# Exploring a nanobody interface with holo-[acyl-carrier-protein] synthase

The target is bacterial holo-[acyl-carrier-protein] synthase, the enzyme that attaches a phosphopantetheine arm to acyl carrier protein. The site is a mostly helical surface where hydrophobic side chains lie among charged ones.

Target sequence: MIIAIGIDLIEISRIEEVFSRQGERFARRVFTDAEVEYCEARASRFASYAARFAAKEAAMKALGTGWADGIAWRDIEVVRDERGTPSLELRGRALARLAEVGASKAHLSLTHSNDLAMAQVILEA

Starting nanobody: DVQLVESGGGSVQAGGSLRLSCAASGKTSILRLMGWFRQAPGKEREGVAAGDRRSGSTYYADSVKGRFTVSLDNAENTVYLQMNSLKPEDTALYYCAAATFYFPGPLDDILYKYWGQGTQVTVSS

Modelled complex:
Amino acid sequence: MIIAIGIDLIEISRIEEVFSRQGERFARRVFTDAEVEYCEARASRFASYAARFAAKEAAMKALGTGWADGIAWRDIEVVRDERGTPSLELRGRALARLAEVGASKAHLSLTHSNDLAMAQVILEA
Amino acid sequence: DVQLVESGGGSVQAGGSLRLSCAASGKTSILRLMGWFRQAPGKEREGVAAGDRRSGSTYYADSVKGRFTVSLDNAENTVYLQMNSLKPEDTALYYCAAATFYFPGPLDDILYKYWGQGTQVTVSS
């Protein structure tokens, strides 16, 4: 049963601009070490970062609470399965909130084109 | 292309009040969030209060809830911080900041693009 849906769209150039101002400080605040390692290995690294940022935003929208419930950016991680498909791993307050809304799974889809990155998250019971 | 100018800082005894103002000029139509941050000597910069120009929603750090009030005057492109019941711990350099889009965690400084020079608030015991 679908519990909730979240979607987010972000301009890749906005993420690039934040990196130009904040550098490593932004990376460490928002992304896990594994996410940084993956994104820095990509030719289109800012597109990869933007997609992961959008995934975190979409997840927070689907969970319906975000910062008010103490969910940190790094509690929502984009990981890759054995086939290389992106998926979500929730920890801490985000994982607790998933259970509170009656969901057991969070599904993720990512895409980017030109200057846009988009993520959709579906919570399933 | 956006300039932020703070005013209203000064010295006050504990229990007193101050009202800070921050006037935005330039391309102010692109601004979404406006907020107040502070940095005490030897400490990390922290978010104090913020307002969303579109929704009117306001956000406060736990340490200032019930004592400080942020308000927005969109017609004058100005954000105010009314600080009541001031404590020595509120002594800091107070910065006005603005961001061009909403994000969860409006008191996290990482996505704020425009910054003022700061105005000193000193609270003596």

Residues are numbered sequentially along each chain, without an antibody numbering scheme. The target offers nonpolar surface at I10, V18, F26, F53, M60 and W73, positive charge at R14, R21, R25, R29 and K61, and negative charge at E17 and E57. The nanobody meets it mainly through CDR3, the loop where every change below lies.

All structures and outcomes here are in silico predictions from a model, not measurements. Each candidate is compared with the working design, the best one so far.

## 1. G105L

What happens when the binder's G105 becomes leucine?

Prediction: The calculation disfavors it. Glycine only grazes target W67, and with leucine the model cannot place the nanobody reliably. The loop in its present form may have trouble accommodating a side chain here, though no contacts are available to confirm this. The starting sequence remains the working design.

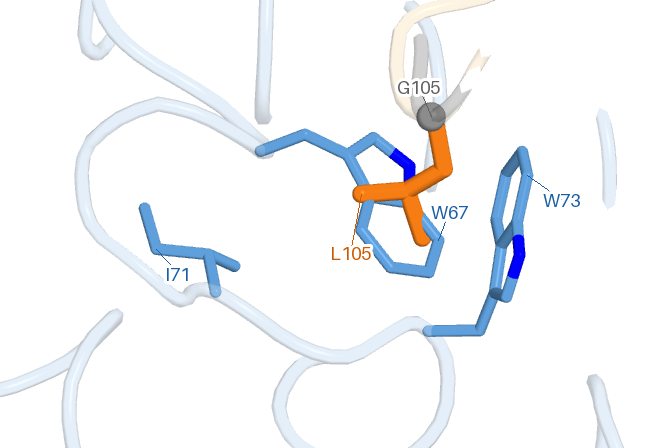
G105L is overlaid on the earlier pose near target W67, I71 and W73, with the old residue gray, the new one orange and target residues blue. The close-ups each come from a single predicted structure, whose polar contacts are dashed; a bond that most other predictions lack is treated as absent in the text.

## 2. L111F

How does phenylalanine fare in place of the binder's L111?

Prediction: It outperforms leucine in silico. Leucine nestles against target V18, F26 and F53, and phenylalanine keeps these partners while also reaching W73. The larger ring plausibly suits this aromatic patch, although binder I110 loses its backbone hydrogen bond to target Q22. L111F is carried forward.

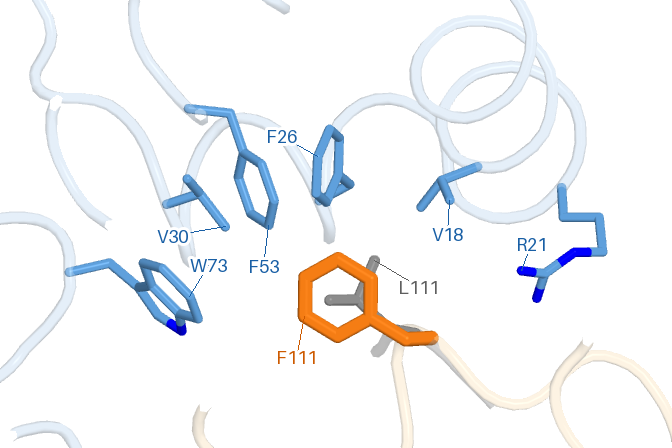
L111F is shown among target V18, F26, F53 and W73.

## 3. F103Y

What does adding a hydroxyl to the binder's F103 do?

Prediction: Computed affinity is essentially unchanged. Phenylalanine only brushes target E57, whereas tyrosine hydrogen-bonds to R14 and rests against R14 and F53. Meanwhile, binder K113 loses contact with target E17, so gains and losses may cancel. The working design keeps F103.

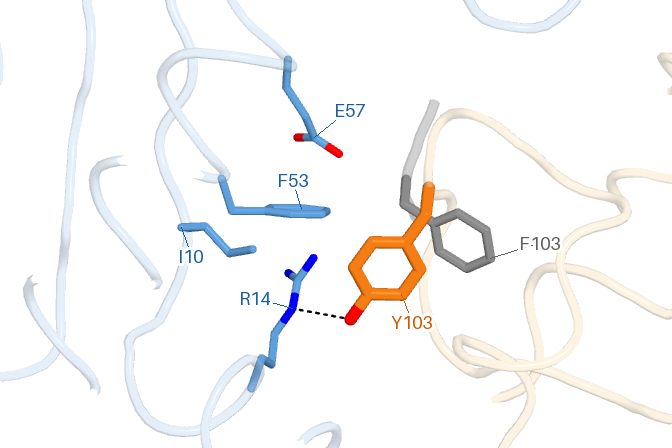
F103Y is shown with target I10, R14, F53 and E57.

## 4. K113Y

What follows from exchanging the binder's K113 for tyrosine?

Prediction: The candidate is far less likely to bind, by the model. Lysine lies along target E17 and R21, while the tyrosine variant has no dependable placement. A flexible, positive side chain probably suits the neighborhood of E17 better than a rigid, neutral ring. K113 stays.

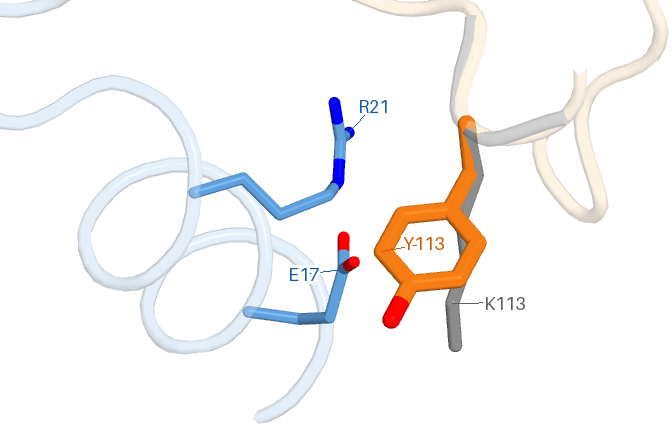
K113Y is overlaid on the earlier pose beside target E17 and R21.

## 5. D108K

What if lysine reverses the charge of the binder's D108?

Prediction: The reversal is computed to be highly unfavorable. Aspartate forms a salt bridge with target R29 and touches W67. With lysine, no credible complex emerges, likely because attraction to R29 turns into repulsion. The change is dropped.

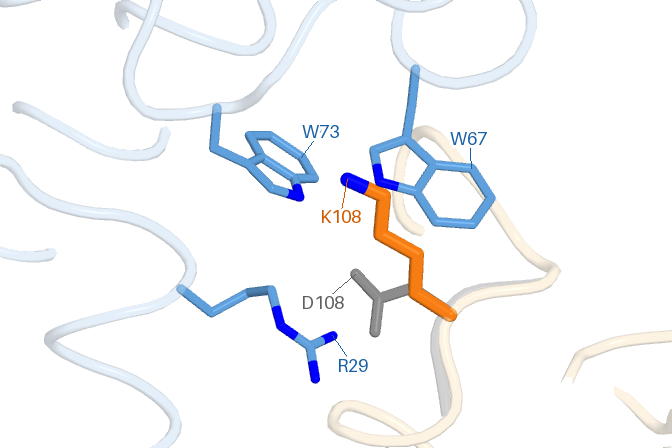
D108K is superimposed on the earlier pose with target R29, W67 and W73.

## 6. I110V

How does shortening the binder's I110 to valine play out?

Prediction: The calculation is roughly indifferent. Isoleucine sits against target Q22, R25, F26 and R29, and valine retains all but R29. A smaller branched hydrophobic residue apparently does much the same job. With no clear gain, I110 stays.

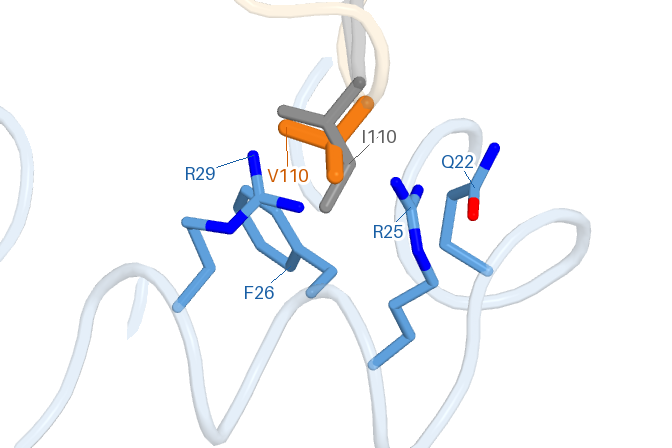
I110V is shown against target Q22, R25, F26 and R29.

## 7. I110Q

What about glutamine in place of the binder's I110?

Prediction: Modelled affinity is much lower. Isoleucine's fit against target Q22, R25, F26 and R29 gives way to an uncertain binding arrangement. Despite its polar residues, this surface probably presents the F26 ring and the carbon stems of its neighbors, a poor setting for an amide. The working design is unchanged.

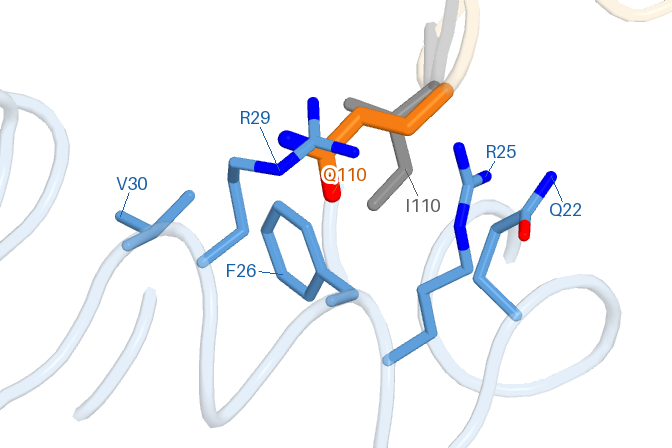
I110Q is overlaid on the earlier pose near target Q22, R25, F26, R29 and V30.

## 8. I110D

How does the model respond to aspartate at the binder's I110?

Prediction: It strongly disfavors the change. Isoleucine's neighbors include target R25 and R29, which could attract an acid, yet the variant finds no reliable pose. The cost of stripping water from a charge beside target F26 may outweigh that attraction. Isoleucine is retained.

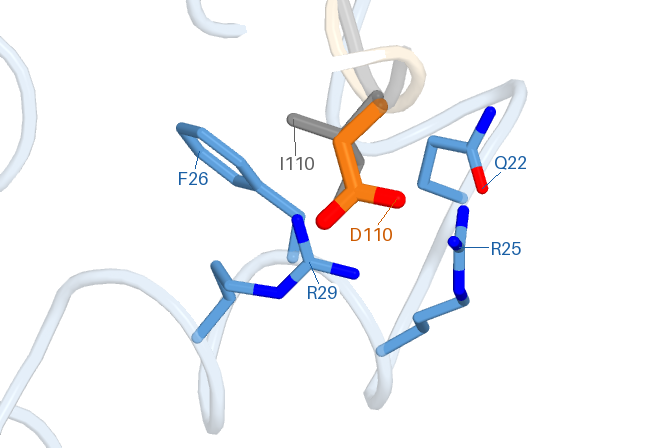
I110D is placed on the earlier pose with target Q22, R25, F26 and R29.

## 9. I110T

What results when the binder's I110 becomes threonine?

Prediction: This candidate underperforms in silico. The nanobody adopts a different pose, in which residue 110 leaves target Q22, R25, F26 and R29 to touch V18 and hydrogen-bond to R21. Threonine resembles the tolerated valine in shape, which points to its polar hydroxyl as the likely problem. I110 again stays.

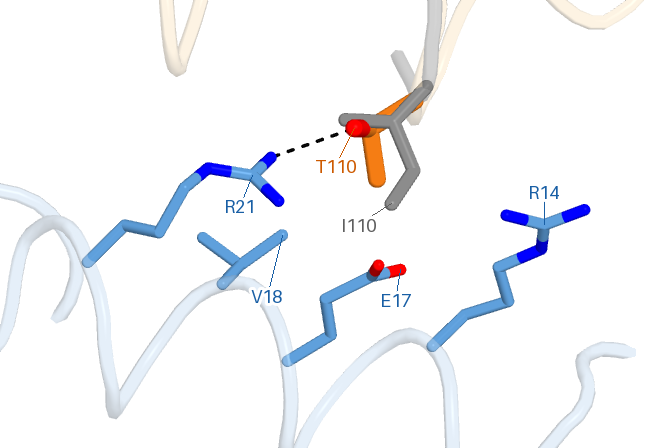
I110T is shown near target R14, E17, V18 and R21, with the old binder laid onto the new pose.

## 10. F101V

What is the effect of valine at the binder's F101?

Prediction: Computed affinity is lower. Both residues contact target R14, but elsewhere binder F103 gains target I10 and binder K113 loses target E17. A broad ring may cover the arginine better than valine does, though the neighboring shifts could also contribute. F101 is kept.

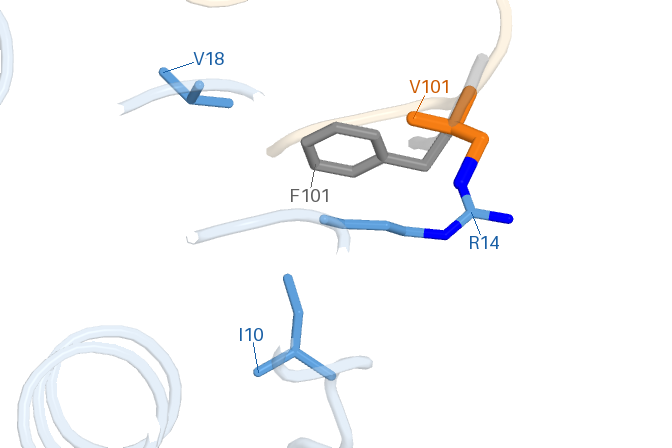
F101V is shown beside target I10, R14 and V18.

## 11. D108S

How does neutral serine compare with the binder's D108?

Prediction: Serine is disfavored by the calculation. The salt bridge to target R29 and the contact with W67 give way to glancing contact with R29 and W73. The penalty is smaller than with lysine, consistent with losing an attraction without adding a repulsion. D108 remains.

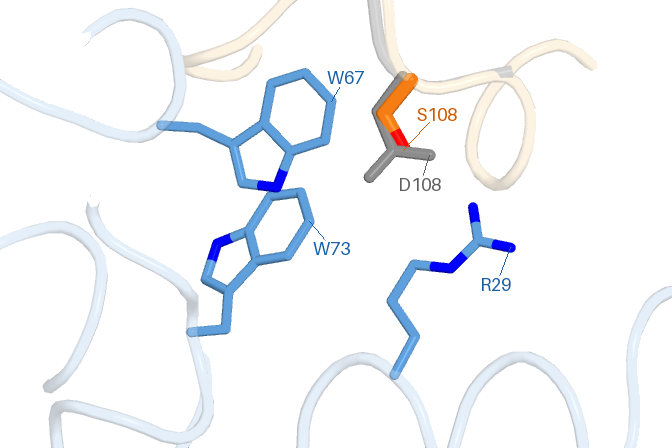
D108S is shown with target R29, W67 and W73.

## 12. Y112R

What if arginine replaces the binder's Y112?

Prediction: Binding becomes much less likely, by the model. Tyrosine makes a backbone hydrogen bond to target R21, and the arginine variant cannot be positioned with confidence. That bond alone does not explain a side-chain preference, but added positive charge near target R14 and R21 may be repelled. Y112 stays.

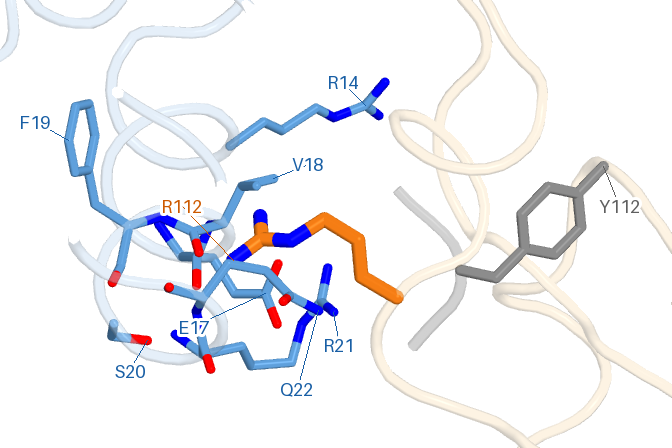
Y112R is overlaid on the earlier pose near target R14, E17, V18, R21 and Q22.

## 13. I110P

What does proline do in place of the binder's I110?

Prediction: It underperforms by a wide margin in silico. Where isoleucine lies against target Q22, R25, F26 and R29, proline yields no trustworthy complex. Although nonpolar, it restricts the backbone and removes an amide hydrogen, so it may distort the loop. The change is not kept.

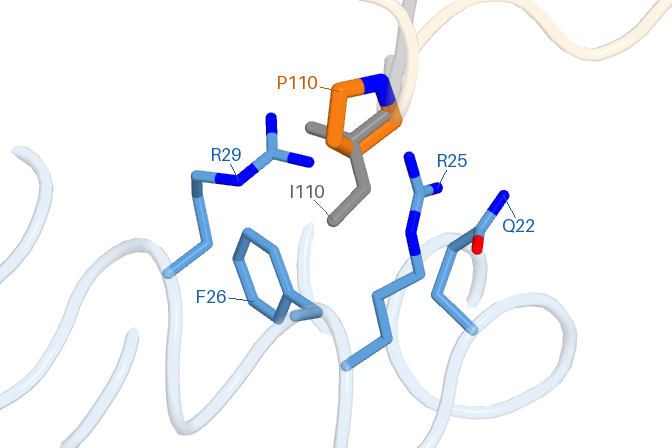
I110P is superimposed on the earlier pose beside target Q22, R25, F26 and R29.

## 14. P104T

How does threonine fare at the binder's P104?

Prediction: Modelled affinity is much higher. Proline simply rests against target E57. Threonine hydrogen-bonds to E57 through both backbone and side chain and touches M60, while binder F101 gains contact with target I10. Threonine supplies an amide hydrogen and a hydroxyl that proline lacks, probably a good match for the carboxylate. P104T joins L111F in the working design.

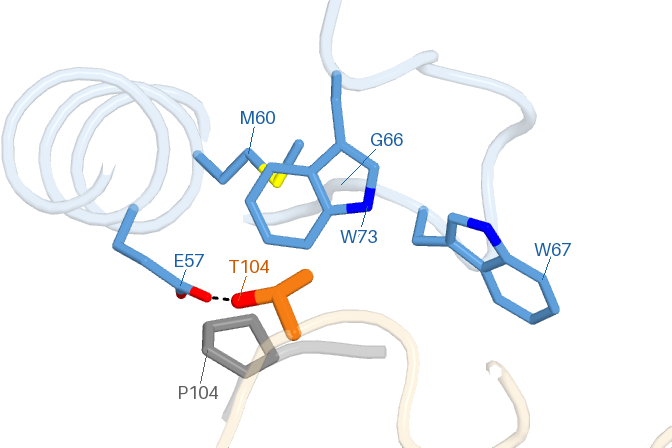
P104T is shown with target E57, M60, G66, W67 and W73.

## 15. T100Y

What comes of enlarging the binder's T100 to tyrosine?

Prediction: The change is computed to be very unfavorable. Threonine has only marginal contact with target R14. Tyrosine leans against it, but binder F101 loses target I10. The ring may displace its neighbor, though the contacts do not fully explain so large a drop. T100 is retained.

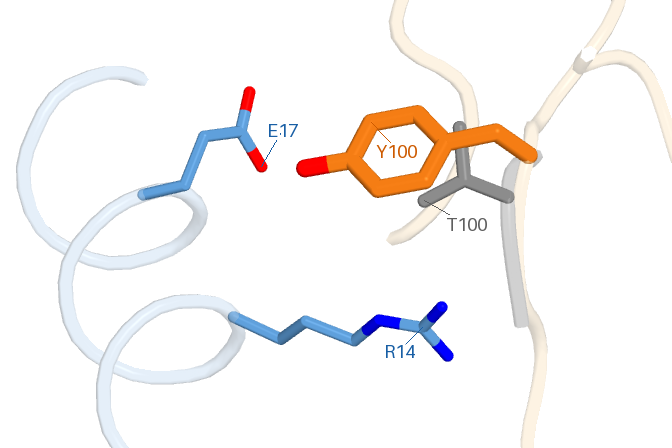
T100Y is shown next to target R14 and E17.

## 16. G105L

What happens when the binder's G105 becomes leucine in the current working design?

Prediction: This time the calculation favors it. Glycine only skims target W67, whereas leucine settles against M60, A68 and W73. Binder T104 also gains close contact with target E57 and K61, and binder D108 gains a hydrogen bond to target W73.

The same change is disfavored in candidate 1, which lacks both L111F and P104T. Removing the adjacent proline may let the loop turn leucine toward this nonpolar patch, but that comparison cannot separate the two background changes. G105L is carried forward.

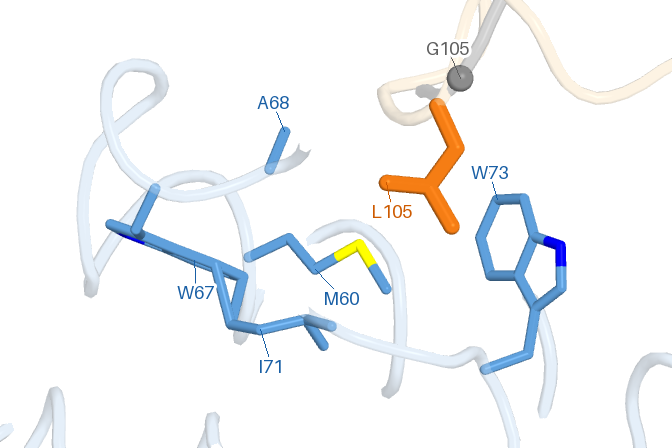
G105L is shown among target M60, W67, A68, I71 and W73.

## 17. F111L

What if the binder's F111 returns to leucine?

Prediction: The two designs perform about equally in silico. Leucine now reaches the same target residues as phenylalanine: V18, F26, F53 and W73. Binder Y59, F103 and L105 gain contacts with target W67, W73 and G66, respectively, while binder D108 loses its hydrogen bond to W73. The ring's earlier advantage thus seems to depend on the surrounding loop. The working design keeps F111.

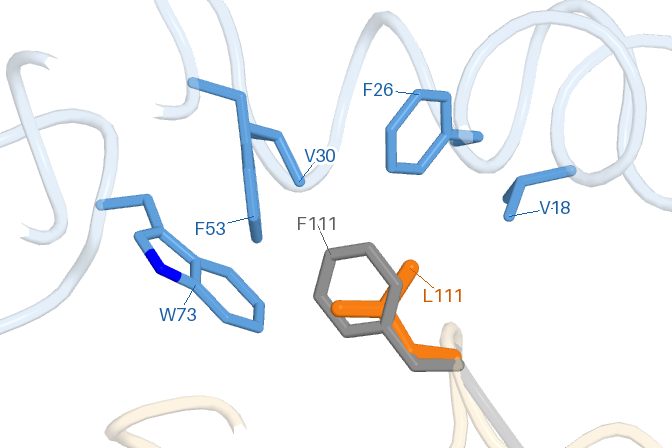
F111L is shown with target V18, F26, V30, F53 and W73.

## The resulting design

The best design overall is candidate 16, carrying P104T, G105L and L111F. Its predicted affinity is far higher than that of the starting nanobody, and its interface is modelled with confidence.

Final sequence: DVQLVESGGGSVQAGGSLRLSCAASGKTSILRLMGWFRQAPGKEREGVAAGDRRSGSTYYADSVKGRFTVSLDNAENTVYLQMNSLKPEDTALYYCAAATFYFTLPLDDIFYKYWGQGTQVTVSS

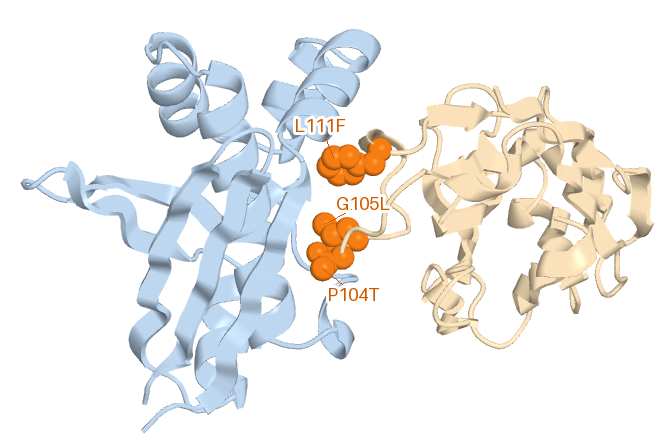
The whole final complex is shown with the target pale blue, the binder pale orange and the side chains from P104T, G105L and L111F as orange spheres.

## What does this target want from a binder?

The predictions favor a CDR3 that covers the target's nonpolar patches. Binder position 111 takes phenylalanine or, in the final loop, leucine against target V18, F26, F53 and W73. Binder position 110 prefers isoleucine or valine beside target F26, and position 101 prefers phenylalanine to valine near target I10 and R14. Leucine at binder position 105 covers target M60, A68 and W73, but is favored only in the loop that already carries T104 and F111, not in the starting one.

Around these residues, the model favors complementary polar groups. Binder T104 donates hydrogen bonds to target E57, and binder D108 pairs with target R29. Binder D109, which is never varied, pairs with target R25 and R29, while binder K113 forms a salt bridge with target E17.

The calculations argue against positive charge at binder positions 108 and 112, removal of the acid at 108, polar residues or proline at 110, and tyrosine at 100 or 113. They also suggest that a new contact does not guarantee a better design, and that a disfavored change can be worth revisiting once the loop around it is different.